Q: The target is a DeoR-family transcriptional repressor of the fructose operon from Pseudomonadota, possibly a single domain of it.

Target sequence: MAEYFIRQFNVDKLILNAASIDVDRGLICTSSPVNASVARAMIDVSNRVIVVADHSKFTKSSLSVITRIEDVGVIVTDAGARGIIETVPEKLRKKFVIAH

Starting antibody Fv: VH: EVKLLESGGGLVKPGGSLKLSCTASGISYLYGAMSWVRQIPEKRLEWVASIIGPSKAFYPDSVAGRFTISRDNVRNILYLQMSSLRSEDTALYYCARGKKAAYWGQGTLVTVSS VL: DIVMTQAAFSNPVTLGTSASISCRSTKSLDQPLANIQLYWYLQKPGQSPQLLIYQLDNLYSGVPNRFSSSGSGTDFTLRISRVEAEDVGVYYCAQNLNHRMTFGGGTKLEIK

A model of the two together, with the target as the first chain:
Amino acid sequence: MAEYFIRQFNVDKLILNAASIDVDRGLICTSSPVNASVARAMIDVSNRVIVVADHSKFTKSSLSVITRIEDVGVIVTDAGARGIIETVPEKLRKKFVIAH
Amino acid sequence: EVKLLESGGGLVKPGGSLKLSCTASGISYLYGAMSWVRQIPEKRLEWVASIIGPSKAFYPDSVAGRFTISRDNVRNILYLQMSSLRSEDTALYYCARGKKAAYWGQGTLVTVSS
Amino acid sequence: DIVMTQAAFSNPVTLGTSASISCRSTKSLDQPLANIQLYWYLQKPGQSPQLLIYQLDNLYSGVPNRFSSSGSGTDFTLRISRVEAEDVGVYYCAQNLNHRMTFGGGTKLEIK
Repeated sequence: MAEYFIRQFNVDKLILNAASIDVDRGLICTSSPVNASVARAMIDVSNRVIVVADHSKFTKSSLSVITRIEDVGVIVTDAGARGIIETVPEKLRKKFVIAH
Repeated sequence: EVKLLESGGGLVKPGGSLKLSCTASGISYLYGAMSWVRQIPEKRLEWVASIIGPSKAFYPDSVAGRFTISRDNVRNILYLQMSSLRSEDTALYYCARGKKAAYWGQGTLVTVSS
Repeated sequence: DIVMTQAAFSNPVTLGTSASISCRSTKSLDQPLANIQLYWYLQKPGQSPQLLIYQLDNLYSGVPNRFSSSGSGTDFTLRISRVEAEDVGVYYCAQNLNHRMTFGGGTKLEIK
């Protein structure tokens, strides 16, 4: 399964949908250990990593960890996330992009 | 917890061939990036091969066409098949894991000499 | 491929003072919407290289925070505050765009 997906991906850019983003711990998470393992392999082979998550994904849930916020290039979200982005350390705030 | 161990180095004559192995432990599934890096003692590090996924490989011009990287994901073994060896291929050969090369083995010595 | 250049030696430093090590690339390592793929390694005598900093300025697990890195484009600097005797070794910068990794020539850190 993971081998097939890696063969199909372009090494330049990965667009990844997060199940949750825990800003207090700085972690990006997915629903299961298997999904986390596949996501980590895809990140490891990609030059650019773009995470997409709407504001509802900014939770403290105990999901499987993919990676840390500092390890991705950018996180694209919506205007509903503006308040929680302001709680993120200043070094990491530049990674967040609000889209319409 | 991740351990890498290279083997298969030795003395070989110019024009000869050698196959290096790197065993990996502490990992359940091995689909990420792996690489081979060589070093002549007290000289710079030189990357010589990378593999991503099951078979997508990358090489510098200095070894392209002579070296082949491959992996056996069932046995968690990384290989470097070297052919048409030259004296300038003499080096300590490390395997490394991941795009950031956070884990390195201890190296296996390849000596190419008459 | 991108060539990485370092001076072979740092200026000798007194224990407890700061050191800087420079690295240059032949092409800009800047990427839109992506972390710069610049890495720093330390090779102590008789040992394999060890990762210090990844993707420009991220400290690898277990590395003391007196190590830091900065830069953009083609110019990069590793800084060590409060140099300790255990910091002796050769420091390598590297880039890893498209899995075609290239290393600088290494800079030997010397203590007075």

Where do they meet?

A: The heavy chain covers the target's helical residues A2, E3, I6, D44 and V45. The light chain reaches N47, R48, E70, D71, V74 and K95. Numbering is sequential along each chain, and residues without a heavy-chain or light-chain label are the target's. All structures and binding effects here are computed estimates that experiments would have to confirm.

Q: The opening round is heavy-chain G32R/K99H. In CDR-H1, heavy-chain G32 grazes A41 and D44; in CDR-H3, heavy-chain K99 hydrogen-bonds to D44 and N47. What is the net effect on binding?

A: A large predicted loss. The complex cannot be placed with confidence, so no new contacts can be read. Crowding near D44 or losing the lysine could be responsible.

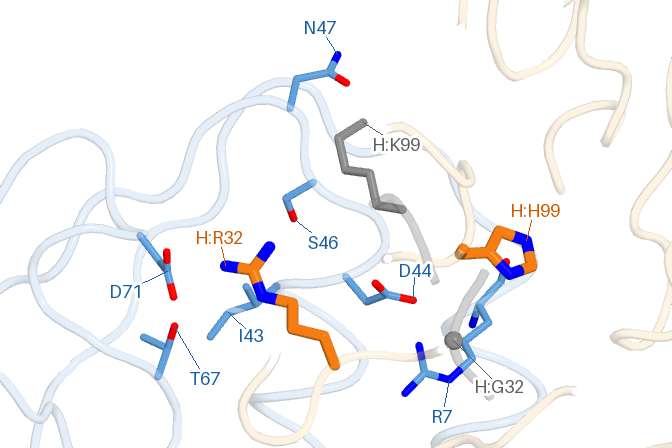
Heavy-chain G32R/K99H near D44 and N47, with old side chains gray, new ones orange and target residues blue. Dashes in these pictures mark polar contacts in a single prediction; only those that persist from model to model count as bonds in the text.

Q: Light-chain Y54R/D57M replaces a framework tyrosine that lies against D71 and hydrogen-bonds to it, and an aspartate that brushes K91. Improvement or regression?

A: A large predicted regression. The arginine forms salt bridges with E70 and D71 but sits close to positive R68, and the methionine finds no lasting partner. Repulsion and the missing ring may outweigh the new bridges.

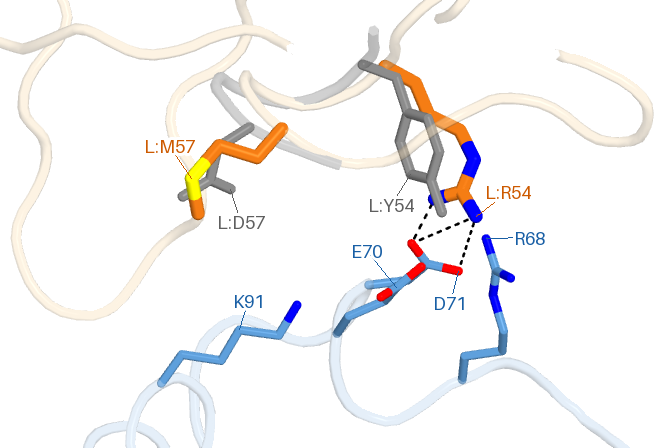
Light-chain Y54R/D57M with R68, E70, D71 and K91.

Q: Heavy-chain S28D changes a serine with no stable contact, and light-chain L33W a leucine resting on V74. Do they give the target a stronger partner?

A: Yes, a stronger predicted partner, and both are kept. The aspartate's backbone hydrogen-bonds to R40, the tryptophan stays on V74, and heavy-chain Y29 settles against R40, A41 and D44. An acid near arginine and a broad ring on valine both make chemical sense, though their shares are unresolved.

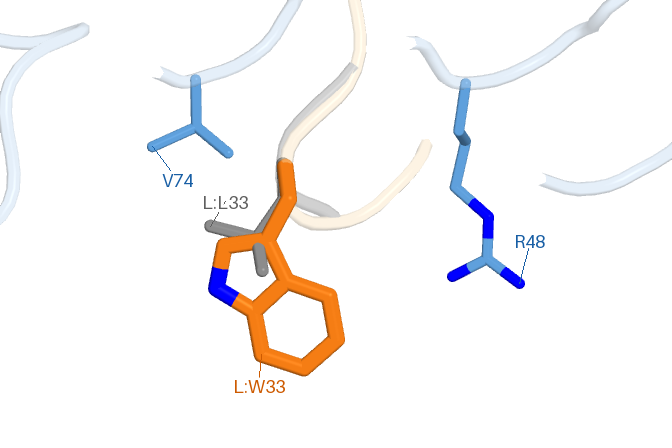
Light-chain L33W with R48 and V74.

Q: Heavy-chain K56R alters a CDR-H2 lysine that just reaches V11. Is this a stronger binder?

A: No, it is predicted to bind about as well, so the lysine stays. The arginine leans on V11 while heavy-chain P54 leaves I6, perhaps an even trade.

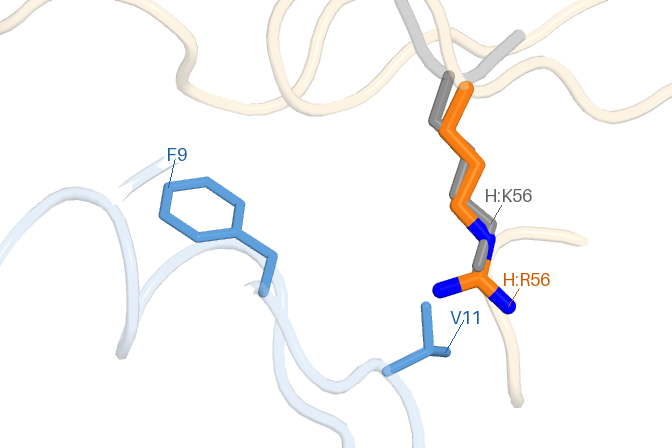
Heavy-chain K56R with F9 and V11.

Q: Take heavy-chain Y29D/G53A with light-chain P32A. The tyrosine covers S37, R40, A41 and D44, the glycine skims F9, and the proline skims R48. Where does this stand against the running best?

A: Far behind in the predictions. The heavy-chain alanine meets I6 and the light-chain alanine's backbone bonds to R48, but the aspartate only grazes S37 and A41. Stripping a ring from this helix and putting an acid near D44 is a plausible cause.

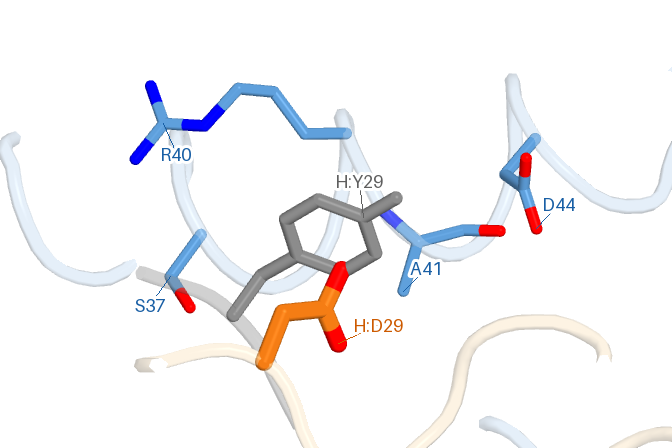
Heavy-chain Y29D with S37, R40, A41 and D44.

Q: Heavy-chain I52M replaces a CDR-H2 isoleucine resting on V45. What is the net effect?

A: None is predicted, and the edit is dropped. Methionine spans V11 and V45, but light-chain N98 loses its hydrogen bonds to N47, which may cancel the gain.

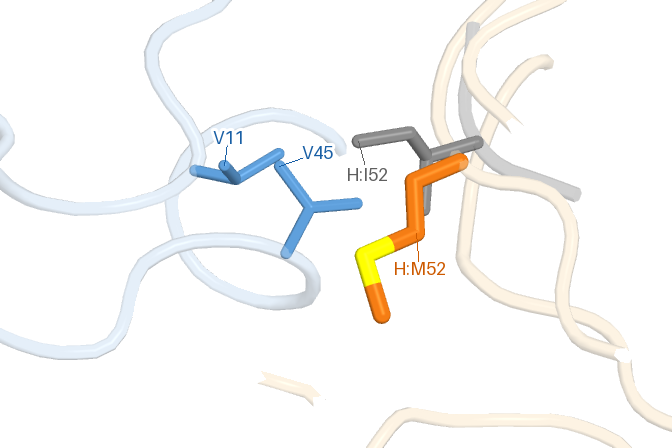
Heavy-chain I52M with V11 and V45.

Q: In heavy-chain Y31F/G53V with light-chain N58S, the old tyrosine lies on F9, the glycine skims F9, and the asparagine lies on E70. Improvement or regression?

A: A predicted regression. Phenylalanine and valine both reach I6, but the serine has little hold on E70, and heavy-chain Y29 slips off R40 and D44. The added nonpolar contact apparently fails to repay those losses.

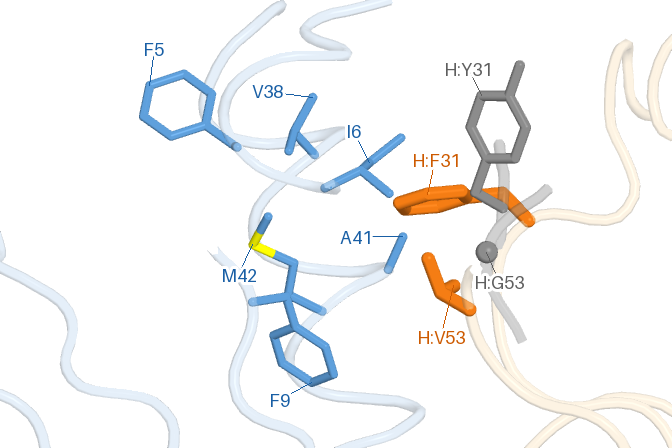
Heavy-chain Y31F/G53V with I6, F9 and A41.

Q: Heavy-chain A33S changes a residue whose backbone bonds to D44. Light-chain N98D changes one that touches V11 and bonds to N47 through backbone and side chain. Does the target get a stronger partner?

A: No, an equivalent one by prediction, and neither is kept. Serine preserves the D44 bond, as a backbone interaction allows. Aspartate still bonds to N47, which may suffice despite losing V11 and the backbone bond.

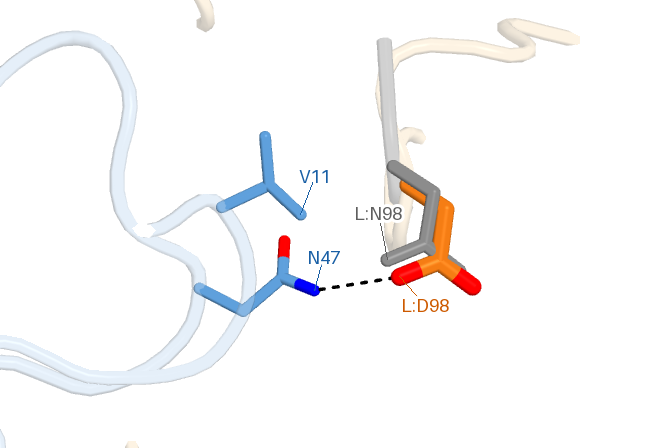
Light-chain N98D with V11 and N47.

Q: Light-chain H99F replaces a CDR-L3 histidine that touches V11 and V45 and bonds to the V45 backbone. Is this a stronger binder?

A: Yes, it is predicted to be stronger and becomes the running best. Phenylalanine lies across D44, V45 and S46, while heavy-chain K99 trades N47 for the backbones of I43 and S46. A nonpolar ring seems worth more here than histidine's hydrogen bond, perhaps helped by the repositioned lysine.

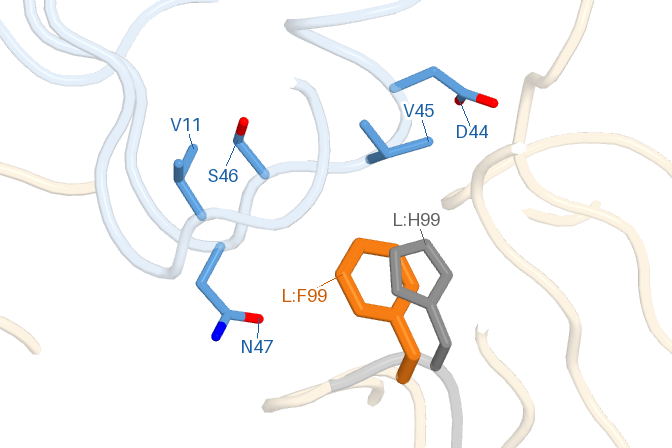
Light-chain H99F with V11, D44, V45 and S46.

Q: Light-chain Q37H alters a glutamine at the fringe of N47. Where does it stand?

A: Level with the running best in the predictions, so it is set aside. Histidine bonds to the N47 backbone, but heavy-chain K99 returns to N47 and gives up I43 and S46. Hydrogen bonds seem merely to be reshuffled.

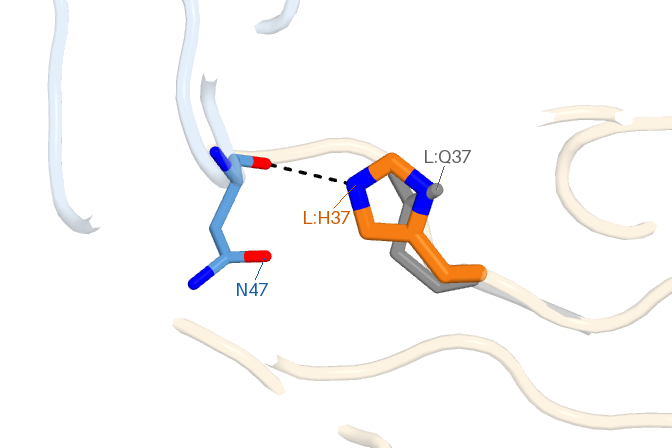
Light-chain Q37H with N47.

Q: Heavy-chain Y31F now comes with light-chain Q31K. The tyrosine rests on I6, and the glutamine brushes N47 and R48. What is the net effect?

A: A predicted loss. Phenylalanine touches E3 and I6, while lysine makes no lasting contact. Positive charge near R48 may be unwelcome, but both rounds with heavy-chain Y31F lose ground, so the hydroxyl may matter too.

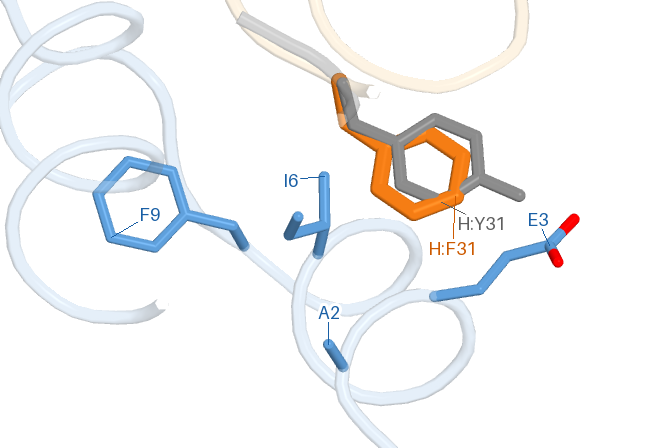
Heavy-chain Y31F with A2, E3, I6 and F9.

Q: Light-chain Y54I replaces the tyrosine that now bonds to E70 and D71 and lies against the latter. Improvement or regression?

A: A predicted regression. Isoleucine only brushes R68. Together with the earlier arginine variant, this suggests the acidic patch prefers an uncharged ring able to donate a hydrogen bond.

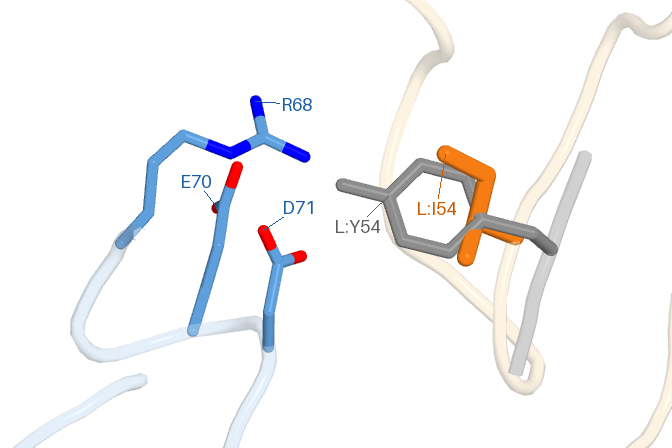
Light-chain Y54I with R68, E70 and D71.

Q: Light-chain N35R changes a CDR-L1 asparagine that bonds to K95 and the backbones of E70 and V72. Does that make a stronger partner?

A: No, a much weaker one is predicted. Arginine touches V72, but loses those bonds and brings its charge close to K95. The spot probably needs a compact, neutral, polar group.

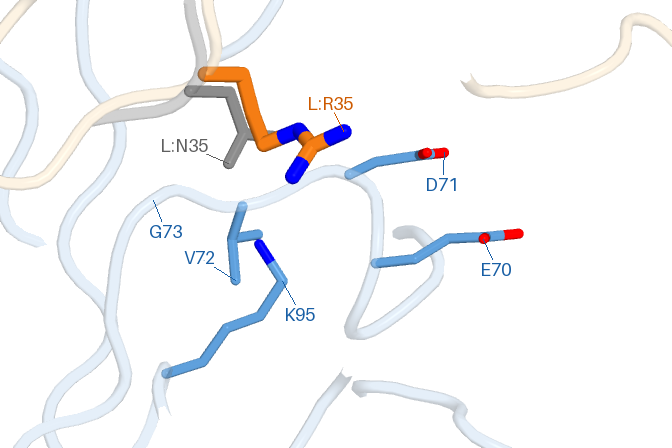
Light-chain N35R with E70, V72 and K95.

Q: Consider heavy-chain L30R/G32L with light-chain L97I. The old residues make only glancing contacts, with A41, with D44 and V45, and with N47 respectively. Is this a stronger binder?

A: No, it is predicted to be weaker. The arginine finds no partner, the new leucine presses on D44, and the isoleucine stays marginal. Heavy-chain K99 loses its I43 bond. Crowding at the former glycine is possible, though the contacts do not settle it.

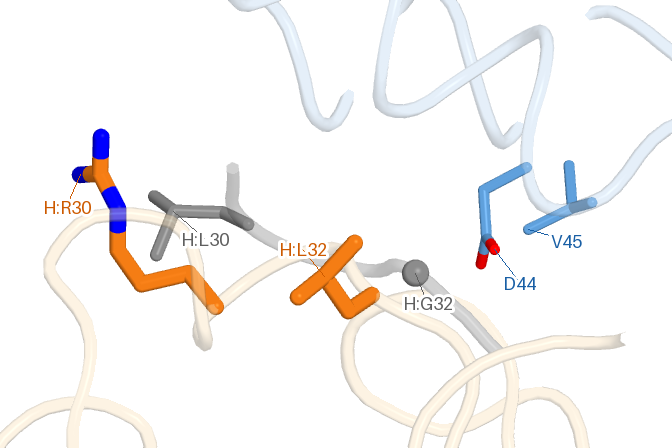
Heavy-chain L30R/G32L with D44 and V45.

Q: Heavy-chain I52L comes with light-chain P32H/N98Y. The isoleucine rests on V45, the proline skims R48, and the asparagine bonds to N47. Where does this stand?

A: Ahead in the predictions, and all three are carried forward. Leucine spans F9, V11 and V45, while histidine remains peripheral. Tyrosine lies against D12 and N47, keeps the backbone bond to N47 and adds a hydrogen bond to D12. Light-chain Q31 also bonds to N47. Fuller nonpolar coverage and the D12 bond may both contribute.

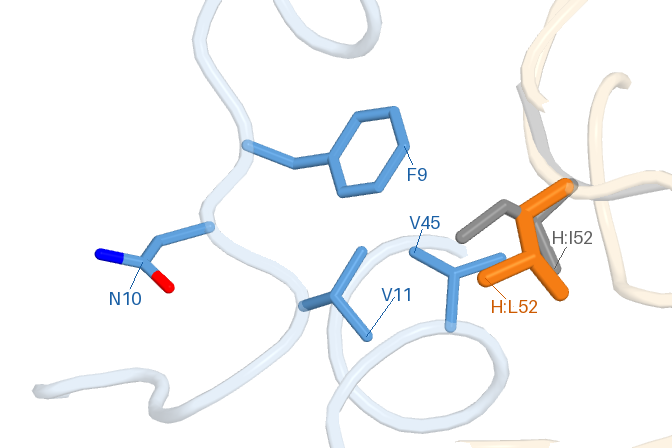
Heavy-chain I52L with F9, V11 and V45.

Q: Light-chain H32Y/Y98F changes that histidine beside R48 and the tyrosine bonded to D12 and N47. What is the net effect?

A: A predicted loss. The new tyrosine's backbone bonds to R48, and phenylalanine keeps the old ring's contacts except the D12 hydrogen bond. That points to the hydroxyl, although light-chain D57 also loses a backbone bond to K91.

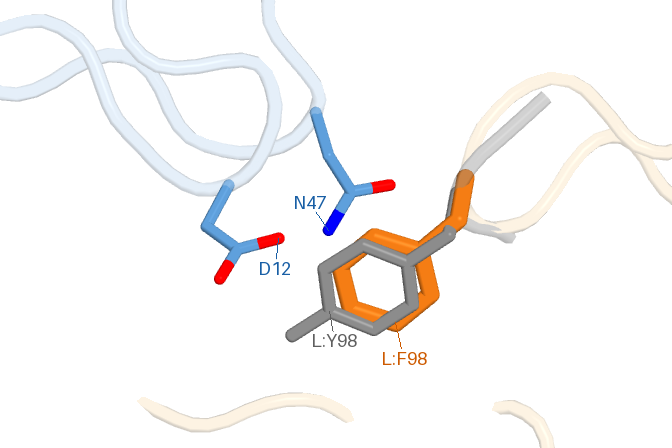
Light-chain Y98F with D12 and N47.

Q: Heavy-chain L52R replaces the leucine on F9, V11 and V45, and light-chain D57Y an aspartate now salt-bridged to K91. Improvement or regression?

A: A large predicted regression. Arginine keeps V11 and V45 but loses F9, the tyrosine has no stable contact, and heavy-chain K99 releases I43 and S46. Charge on a nonpolar patch and a broken salt bridge are both likely costs.

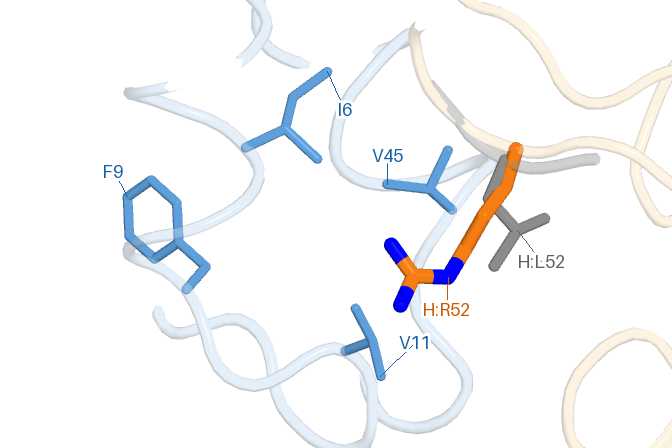
Heavy-chain L52R with F9, V11 and V45.

Q: In heavy-chain L30A/G32L/G98T, the old leucine grazes A41, both glycines graze D44, and the first also brushes V45. Does the target get a stronger partner?

A: No, a far weaker one is predicted. Alanine and threonine make no lasting contact, and the new leucine presses on D44. Heavy-chain R97 gains a salt bridge to D44, but heavy-chain D28 loses S37 and R40, and heavy-chain Y29 leaves R40. Extra bulk may displace CDR-H1.

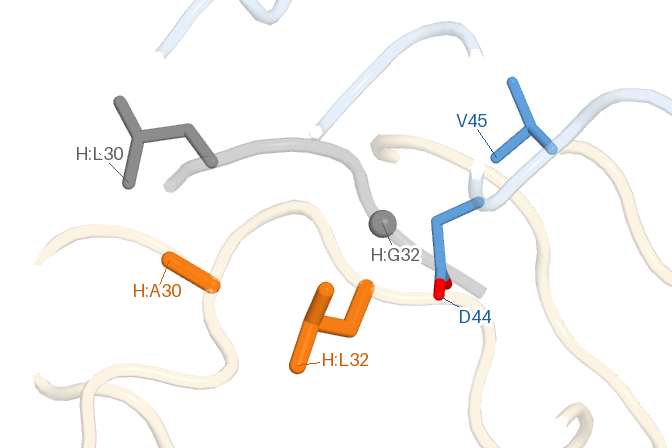
Heavy-chain L30A/G32L with D44 and V45.

Q: Which design comes out best overall?

A: The one carrying heavy-chain S28D/I52L and light-chain P32H/L33W/N98Y/H99F. It is predicted to bind far better than the start, with a confidently modelled interface.

Final sequence: VH: EVKLLESGGGLVKPGGSLKLSCTASGIDYLYGAMSWVRQIPEKRLEWVASILGPSKAFYPDSVAGRFTISRDNVRNILYLQMSSLRSEDTALYYCARGKKAAYWGQGTLVTVSS VL: DIVMTQAAFSNPVTLGTSASISCRSTKSLDQHWANIQLYWYLQKPGQSPQLLIYQLDNLYSGVPNRFSSSGSGTDFTLRISRVEAEDVGVYYCAQNLYFRMTFGGGTKLEIK

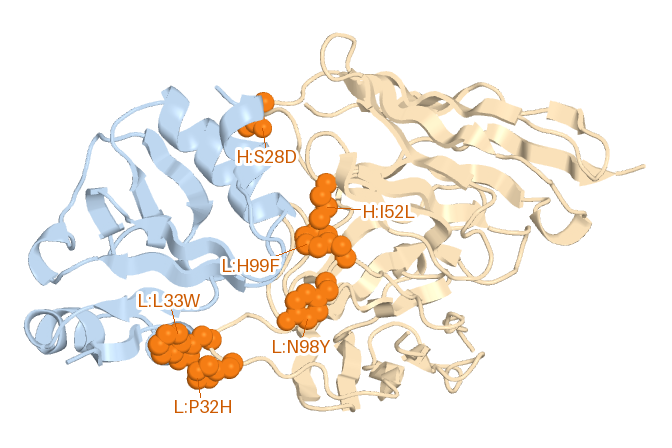
The whole final complex, with the target pale blue, the binder pale orange and side chains that differ from the start as orange spheres.

Q: What does this target want from a binder?

A: The predictions favor nonpolar side chains on its nonpolar patches: heavy-chain L52 over F9, V11 and V45, light-chain F99 around V45, and light-chain W33 over V74, V76 and V97. Among the gains, only the phenylalanine is tested alone.

They favor tyrosines beside acidic residues, with light-chain Y54 bonding to E70 and D71, light-chain Y98 bonding to D12, and heavy-chain Y29 and Y31 lying on the helices that carry D44 and E3. Heavy-chain D28 and light-chain D57 supply acids for R40 and K91. Heavy-chain K99 and light-chain N35 hydrogen-bond to the target's backbone, the latter also to K95.

They disfavor positive charge near K95 and replacing light-chain Y54 with an aliphatic residue. Less certainly, because these changes come in combinations, they disfavor arginine near R68 or on the V11 and V45 patch, removing the other tyrosines' rings or hydroxyls, and enlarging heavy-chain G32 or G53.